# Shaping a minibinder for a DUF1330 protein

The target is a DUF1330 domain-containing protein from a Gemmatimonadota bacterium, possibly one domain of a longer chain. Its site consists mainly of β-strands and a C-terminal loop.

Target sequence: MAVYKMIRIRVHDRDRCATYTRAASAALARHGGELLYQNERDAATRILVVRFPDAASSWAHQGDPEVQQALSTARGSFTRDIVALEGGP

Starting 69-residue minibinder: MYIIELEVDGFRVTFESTDDDHSTEADRNFEKAAERFARDISRALKSGDEEDFQKAIQKMMDWFFSEEQ

In silico complex, binder last:
């Protein structure tokens, strides 16, 4: 069952956030994730919609050591909200 | 970190945020928006209607943009 995630990133420090975004994007490819849509307002708010082939792939991306390290390093440079839909009708 | 889990039309819906300063009202509004999003996607997947899928995505994106702090 595919997993859909909508991710909102609100940027406080553009350079440090870009480092995180690059790491998370690279990890997306490693875990079979597909970017379906993205949108950005005023270079301050970015929304991404991604699809993973299954829950295991989604969890592997979320727990990816490089993503987690980048998140820790970029602490305070952005906020990240994630809505995930797993399973379905 | 803040994590909520809901069940909507067979979806397991989770919400997480790196922002620990969310107000109770903002969290409730986010839960309502997430619930609507899940219902809209569920309907679109059941019908196989790509236009409804796109509308559901766009509606949730619009909500995210309008909910700025």
């Amino acid at each position: 069952m595919a997993v859909y995630k909508m991710i909102r990133i609100r940027v406080h420090d553009r350079d440090r956030c870009a480092t995180y975004t690059r790491a998370a994007s690279a990890a997306l490819a490693r875990h079979g994730g597909e970017l379906l849509y993205q949108n950005e307002r005023d270079a301050a708010t970015r929304i991404l919609v991604v699809r993973f082939p299954d829950a295991a792939s989604s969890w592997a991306h979320q727990g990816d050591p490089e993503v987690q390290q980048a998140l820790s390093t970029a602490r305070g440079s952005f906020t990240r909200d994630i809505v995930a839909l797993e399973g379905g009708p | 970190m803040y994590i909520i889990e809901l069940e909507v039309d067979g979806f397991r819906v989770t919400f997480e945020s790196t922002d620990d300063d969310h107000s109770t009202e903002a969290d409730r509004n986010f839960e309502k928006a997430a619930e609507r999003f899940a219902r809209d996607i569920s309907r679109a997947l059941k019908s196989g209607d790509e236009e409804d899928f796109q509308k559901a995505i766009q509606k949730m994106m619009d909500w995210f943009f309008s909910e700025e702090q």

Nothing here is measured: all structures and effects on binding are model predictions.

The binder's second strand pairs with the target's Arg80–Gly88 stretch, while its two helices lie against the sheet. Each mutant is compared with the parent sequence, the best design so far, which changes only where stated. Mutated residues are the binder's; the partners they contact are the target's.

## 1. p.Phe11Arg/p.Gln54Lys

Strand residue Phe11 lies along target Leu85–Pro89, and helical Gln54 rests on Tyr37. Do positive charges suit these places?

Result: The mutant is predicted to be severely damaging. Arg11 keeps Leu85 and hydrogen-bonds to the Gly87 backbone, but leaves Gly88 and Pro89; Lys54 has no steady partner. The target's tail may need a flat ring.

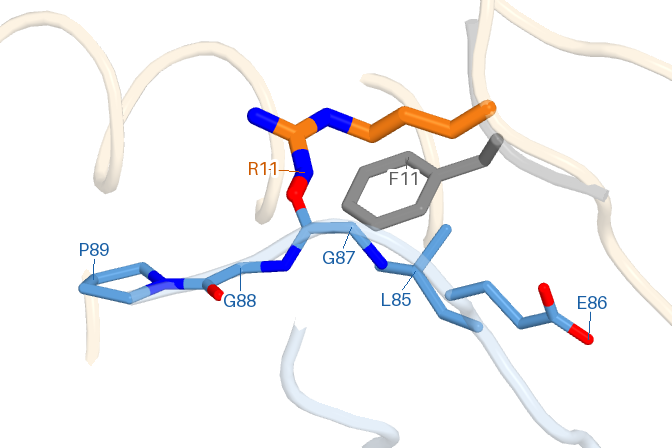
p.Phe11Arg beside target Leu85–Pro89, with the old side chain gray, the new one orange and target residues blue. Here and below, any dashes link polar atoms that lie close in one sampled model; some don't hold up in repeat predictions, and the text doesn't count them.

## 2. p.Ala34Val/p.Phe65Arg

Ala34, in the first helix, meets target Val83; Phe65, in the second, covers Asn39–Arg41, Thr45 and Ile47. What follows from these mutations?

Result: Binding is much less likely, by the model. Val34 retains Val83, but Arg65 loses the whole patch, the probable cause.

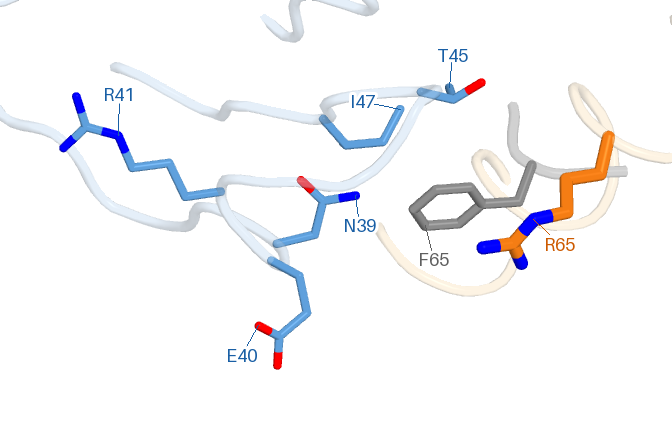
p.Phe65Arg with target Asn39–Arg41, Thr45 and Ile47.

## 3. p.His22Tyr/p.Phe64Val

Loop residue His22 has no steady partner, while helical Phe64 contacts target Met6, Arg8 and Ile47. Can one ring be added and another removed?

Result: This mutant greatly underperforms in silico. Tyr22 only grazes Arg8, Arg10 and Asp81. Val64 keeps just Ile47, apparently lacking reach.

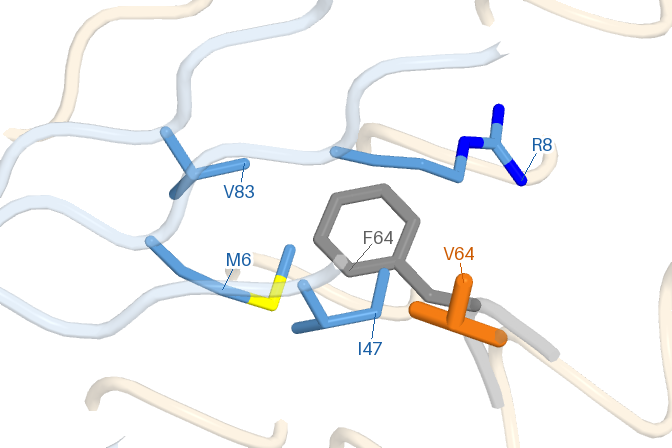
p.Phe64Val with target Met6, Arg8, Ile47 and Val83.

## 4. p.Phe53Tyr/p.Phe64Leu

Phe53, in the second helix, leans on target Tyr4, and Phe64 spans Met6, Arg8 and Ile47. How do a hydroxyl and a leucine fare?

Result: The pair is computed to be highly unfavorable. Tyr53 adds a hydrogen bond to Tyr4, but Leu64 holds only Ile47. Hydrophobicity alone seems insufficient at position 64.

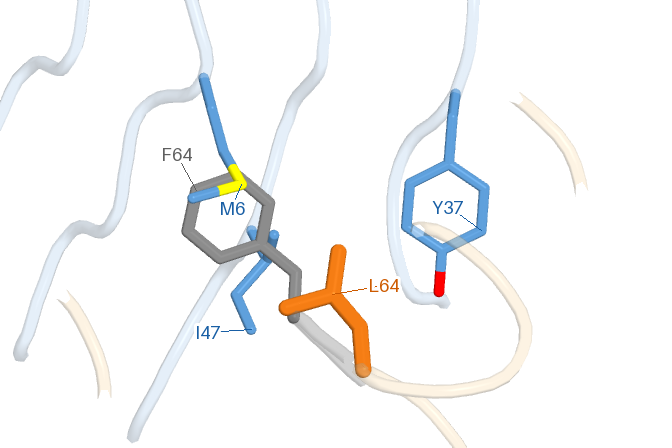
p.Phe64Leu with target Met6, Tyr37 and Ile47, the old binder overlaid on the new pose.

## 5. p.Arg12Tyr/p.Glu50Asn

Strand residue Arg12 pairs through its backbone with target Glu86; helical Glu50 brushes Tyr37. Are their charges dispensable?

Result: The mutations are predicted to destabilize the complex sharply. Tyr12 preserves the pairing and Asn50 loses a marginal contact, which explains little. Losing a positive charge near Glu86 might contribute.

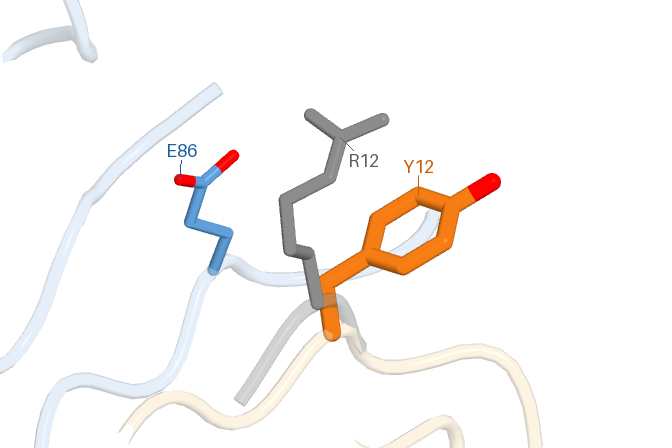
p.Arg12Tyr beside target Glu86.

## 6. p.Glu50Asn/p.Phe53Val

Glu50 skims target Tyr37, and Phe53 meets Tyr4. Will smaller residues serve?

Result: The mutant falls far short of the parent sequence in silico. Val53 still meets Tyr4, and Asn50 grazes Arg51. Packing shifts elsewhere, with binder Phe64 leaving target Met6, but neither mutation can be singled out.

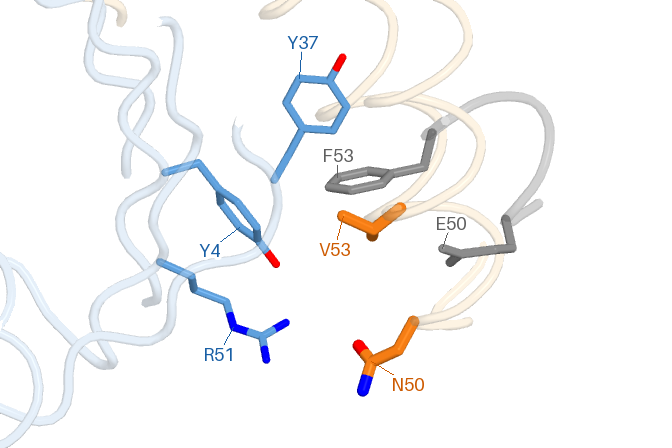
p.Glu50Asn/p.Phe53Val with target Tyr4, Tyr37 and Arg51.

## 7. p.Phe30Glu/p.Leu45Phe

In the first helix, Phe30 rests against target Asp81 and Val83, while Leu45 hardly reaches Tyr4. What if the ring changes ends?

Result: The exchange is predicted to be very damaging. Phe45 gains packing on Tyr4, Gly88 and Pro89, but Glu30 gives up its packing and sits near Asp81, where like charges probably repel.

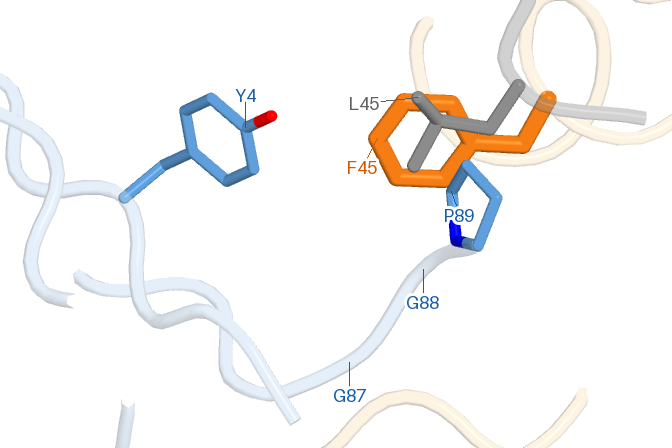
p.Leu45Phe with target Tyr4 and Gly87–Pro89.

## 8. p.Phe65Val/p.Gln69Leu

Phe65 covers target Asn39–Arg41, Thr45 and Ile47; terminal Gln69 brushes Arg10. Do aliphatic side chains fit here?

Result: This mutant is less likely to bind, by the model. Val65 keeps only Arg41 and Ile47, and Leu69 has no steady partner. Valine appears too small for the patch.

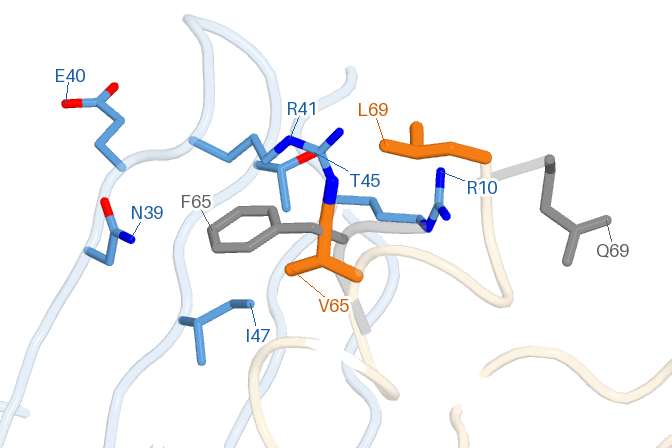
p.Phe65Val/p.Gln69Leu with target Arg10, Asn39–Arg41, Thr45 and Ile47.

## 9. p.Thr14Asp/p.Phe65Trp

Thr14 pairs with the backbone of target Ala84, and Phe65 occupies the patch around Arg41. How are a strand acid and a larger ring received?

Result: They are computed to be strongly unfavorable. Trp65 covers the same patch without the backbone hydrogen bond to Arg41. Asp14 stays paired but approaches Glu86, so repulsion may contribute.

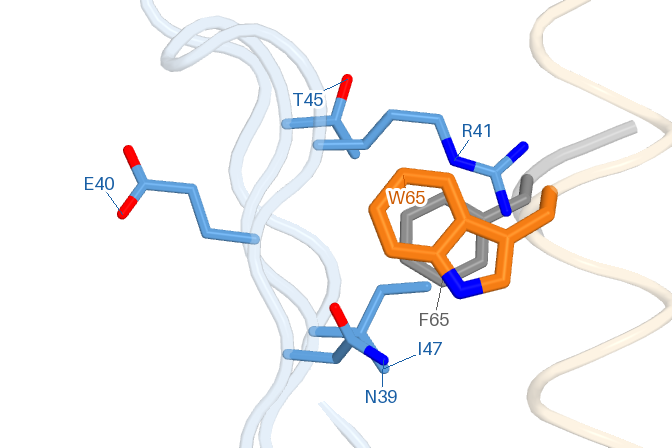
p.Phe65Trp with target Asn39–Arg41, Thr45 and Ile47.

## 10. p.Phe11Leu/p.Gln54Val

Phe11 lines target Leu85–Pro89, and Gln54 touches Tyr37. Can aliphatic residues replace both?

Result: The mutant underperforms badly in silico. The model cannot place it reliably, leaving no contacts to interpret.

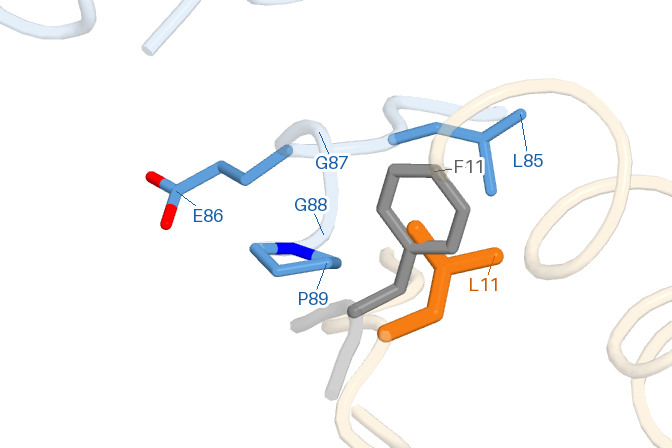
p.Phe11Leu with target Leu85–Pro89.

## 11. p.Phe11Tyr/p.Ile57Ala

Phe11 follows the target's tail, while helical Ile57 contacts Met6, Tyr37 and Val49. What happens when one grows and the other shrinks?

Result: Heavy destabilization of the complex is predicted. Tyr11 keeps Gly87–Pro89 but loses Leu85 and Glu86, and Ala57 has no steady contact. Either loss of packing could be responsible.

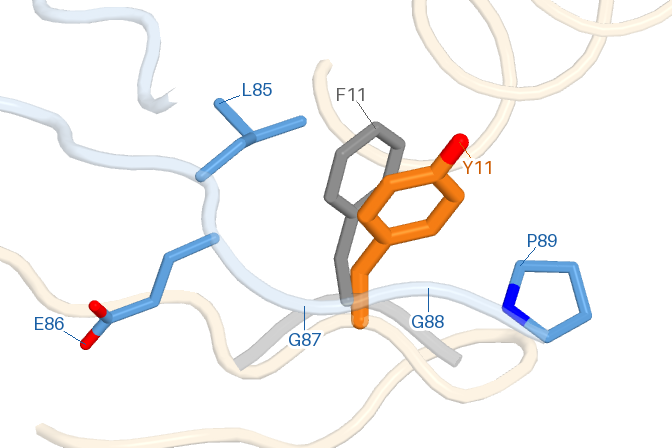
p.Phe11Tyr with target Leu85–Pro89.

## 12. p.His22Arg/p.Gln54Lys

His22 lacks a steady partner, and Gln54 lies on target Tyr37. What does positive charge do here?

Result: The mutant outperforms in silico and becomes the parent sequence. Lys54 lies on Tyr37 and Arg22 remains unengaged, so contacts do not explain the gain. Lys54's presence here suggests that Arg11 drove the loss in mutant 1.

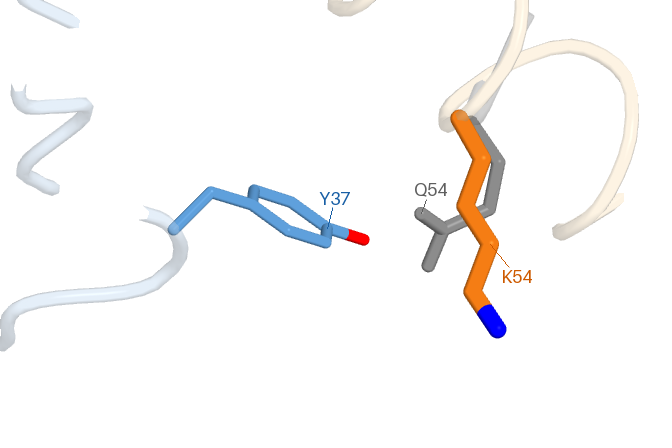
p.Gln54Lys beside target Tyr37.

## 13. p.Arg12Met/p.Glu16Asp

Within the paired strand, Arg12 now forms a salt bridge with target Glu86. Glu16 bridges to Arg80, hydrogen-bonds to Gln62 and contacts Ile82. Can one be neutralized and the other shortened?

Result: Binding becomes far less likely, by the model. No dependable pose emerges, so the cause stays uncertain.

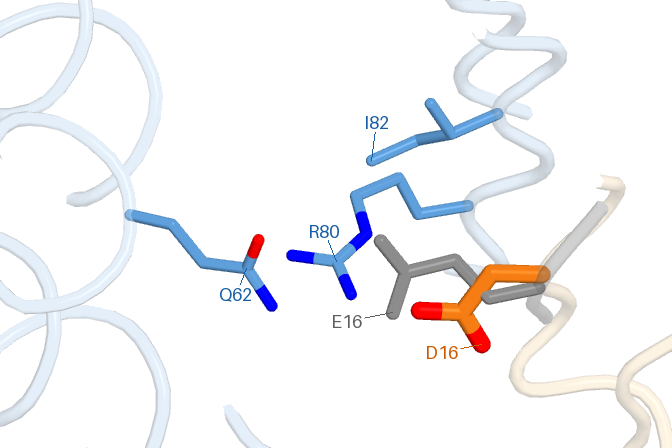
p.Glu16Asp with target Gln62, Arg80 and Ile82.

## 14. p.Phe11Arg/p.Gln58Asp

Phe11 still lines target Leu85–Pro89, and helical Gln58 grazes Asn39. How does this pair of charges behave?

Result: It is predicted to be severely damaging. Asp58 has no steady partner, and Arg11 again leaves Gly88 and Pro89. Binder Gly10 loses its backbone bond to target Gly88, as in mutant 1, suggesting that the strand's end frays.

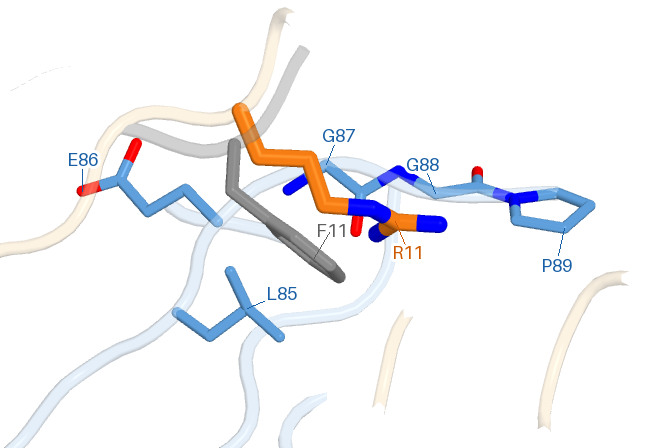
p.Phe11Arg with target Leu85–Pro89.

## 15. p.Arg12Lys/p.Met60Phe

Arg12 bridges to target Glu86, and helical Met60 touches Met6. What if charge and hydrophobicity are kept but shapes change?

Result: The mutant is computed to be very unfavorable. Lys12 retains the bridge, and Phe60 adds Val83, which binder Phe37 loses. The new ring may crowd its neighbors, though the contacts are inconclusive.

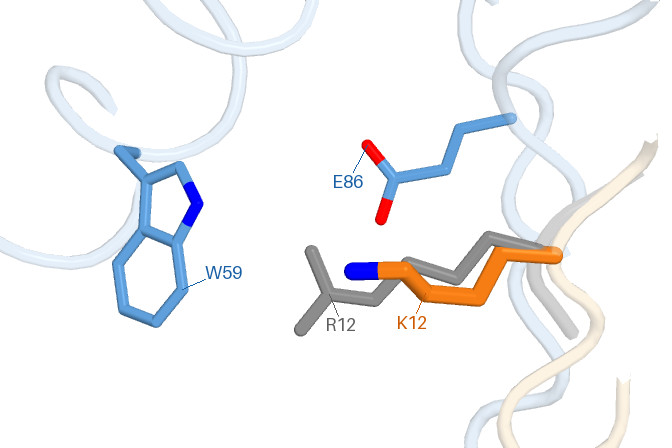
p.Arg12Lys with target Trp59 and Glu86.

## 16. p.Glu16Gln/p.Ile57Val

Glu16 engages target Gln62, Arg80 and Ile82; Ile57 contacts Met6, Tyr37 and Val49. Do close relatives suffice?

Result: They are predicted to be tolerated, with little change, and are not carried forward. Gln16 keeps the Gln62 hydrogen bond and backbone pairing, while Val57 keeps only Tyr37. The Arg80 salt bridge appears dispensable.

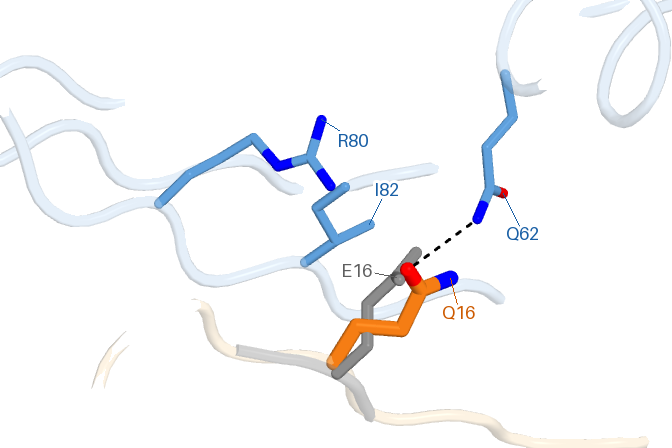
p.Glu16Gln with target Gln62, Arg80 and Ile82.

## 17. p.Phe64Met/p.Glu68Asp

Phe64 contacts target Met6, Arg8, Ile47 and Val83, while helical Glu68 now only skims Arg8, Arg10 and Thr45. How do a flexible chain and a shorter acid compare?

Result: They are predicted to stabilize the complex, giving a new parent sequence. Met64 retains Met6, Arg8 and Ile47, perhaps reaching where branched valine and leucine cannot. Asp68 forms salt bridges with Arg8 and Arg10, a plausible but unisolated source of the gain.

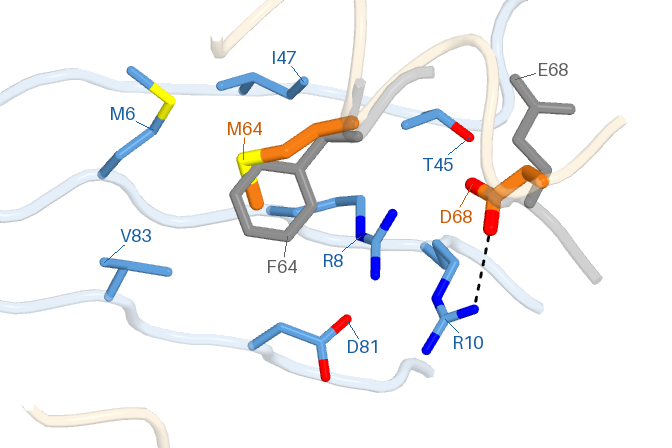
p.Phe64Met/p.Glu68Asp with target residues including Met6, Arg8, Arg10 and Ile47.

## 18. p.Thr18Tyr/p.Met61Leu

Loop residue Thr18 hydrogen-bonds to the backbone of target Arg80; helical Met61 contacts Met6, Tyr37, Gln38 and Ile47. Is there room for a ring and a branch?

Result: The mutant greatly underperforms in silico. Tyr18 packs against Arg80 and stays paired, but lacks threonine's side-chain hydrogen bond, and Leu61 loses Gln38. Binder Glu16 also releases target Gln62, hinting at a disturbed strand.

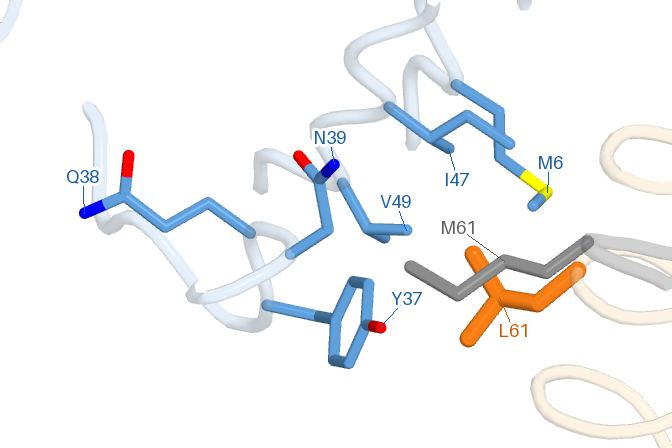
p.Met61Leu with target Met6, Tyr37–Asn39, Ile47 and Val49.

## 19. p.Ala34Val/p.Gln58Asp

Ala34 now scarcely reaches target Val83, and Gln58 has no steady partner. What comes of combining these mutations?

Result: The pair is predicted to be advantageous and is kept. Val34 packs against Val83, plausibly filling a gap. Asp58 stays unengaged, while binder Asp62 gains a salt bridge with target Arg41. This further implicates Arg65 and Arg11 in mutants 2 and 14.

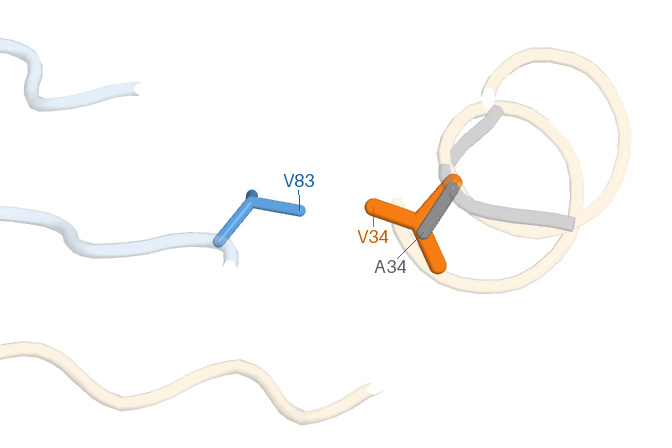
p.Ala34Val beside target Val83.

## What the target wants

The best design is p.His22Arg/p.Ala34Val/p.Gln54Lys/p.Gln58Asp/p.Phe64Met/p.Glu68Asp. It far outperforms the start in silico, with a confidently modelled interface.

Final sequence: MYIIELEVDGFRVTFESTDDDRSTEADRNFEKAVERFARDISRALKSGDEEDFKKAIDKMMDWMFSEDQ

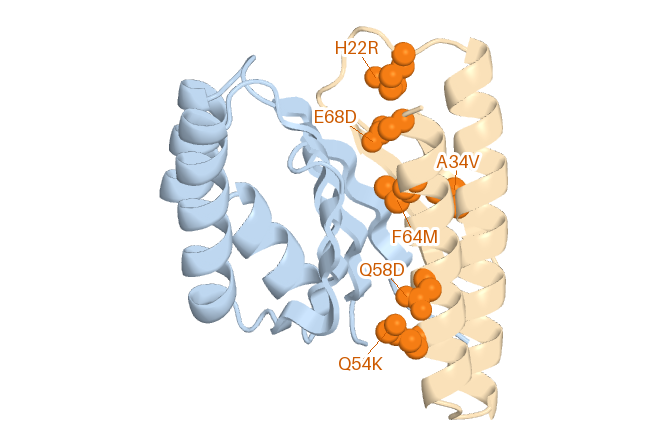
The final complex, with the target pale blue, the binder pale orange and mutated side chains as orange spheres.

The predictions favor a binder strand paired along target Arg80–Gly88, with Phe11 covering the tail, Arg12 facing Glu86 and Thr18 bonding to the Arg80 backbone. Over the sheet they favor hydrophobic residues: Phe30 and Val34 on target Val83, Ile57, Met60 and Met61 around Met6, methionine or phenylalanine at 64, and Phe65 beside Ile47. Binder acids at 19, 62, 67 and 68 complement target Arg8, Arg10 and Arg41.

Although the mutations come in pairs, which blurs individual effects, the predictions argue against replacing Phe11 or Phe65, cutting position 57 to alanine, putting valine or leucine at 64, and placing acids beside target Asp81 or Glu86.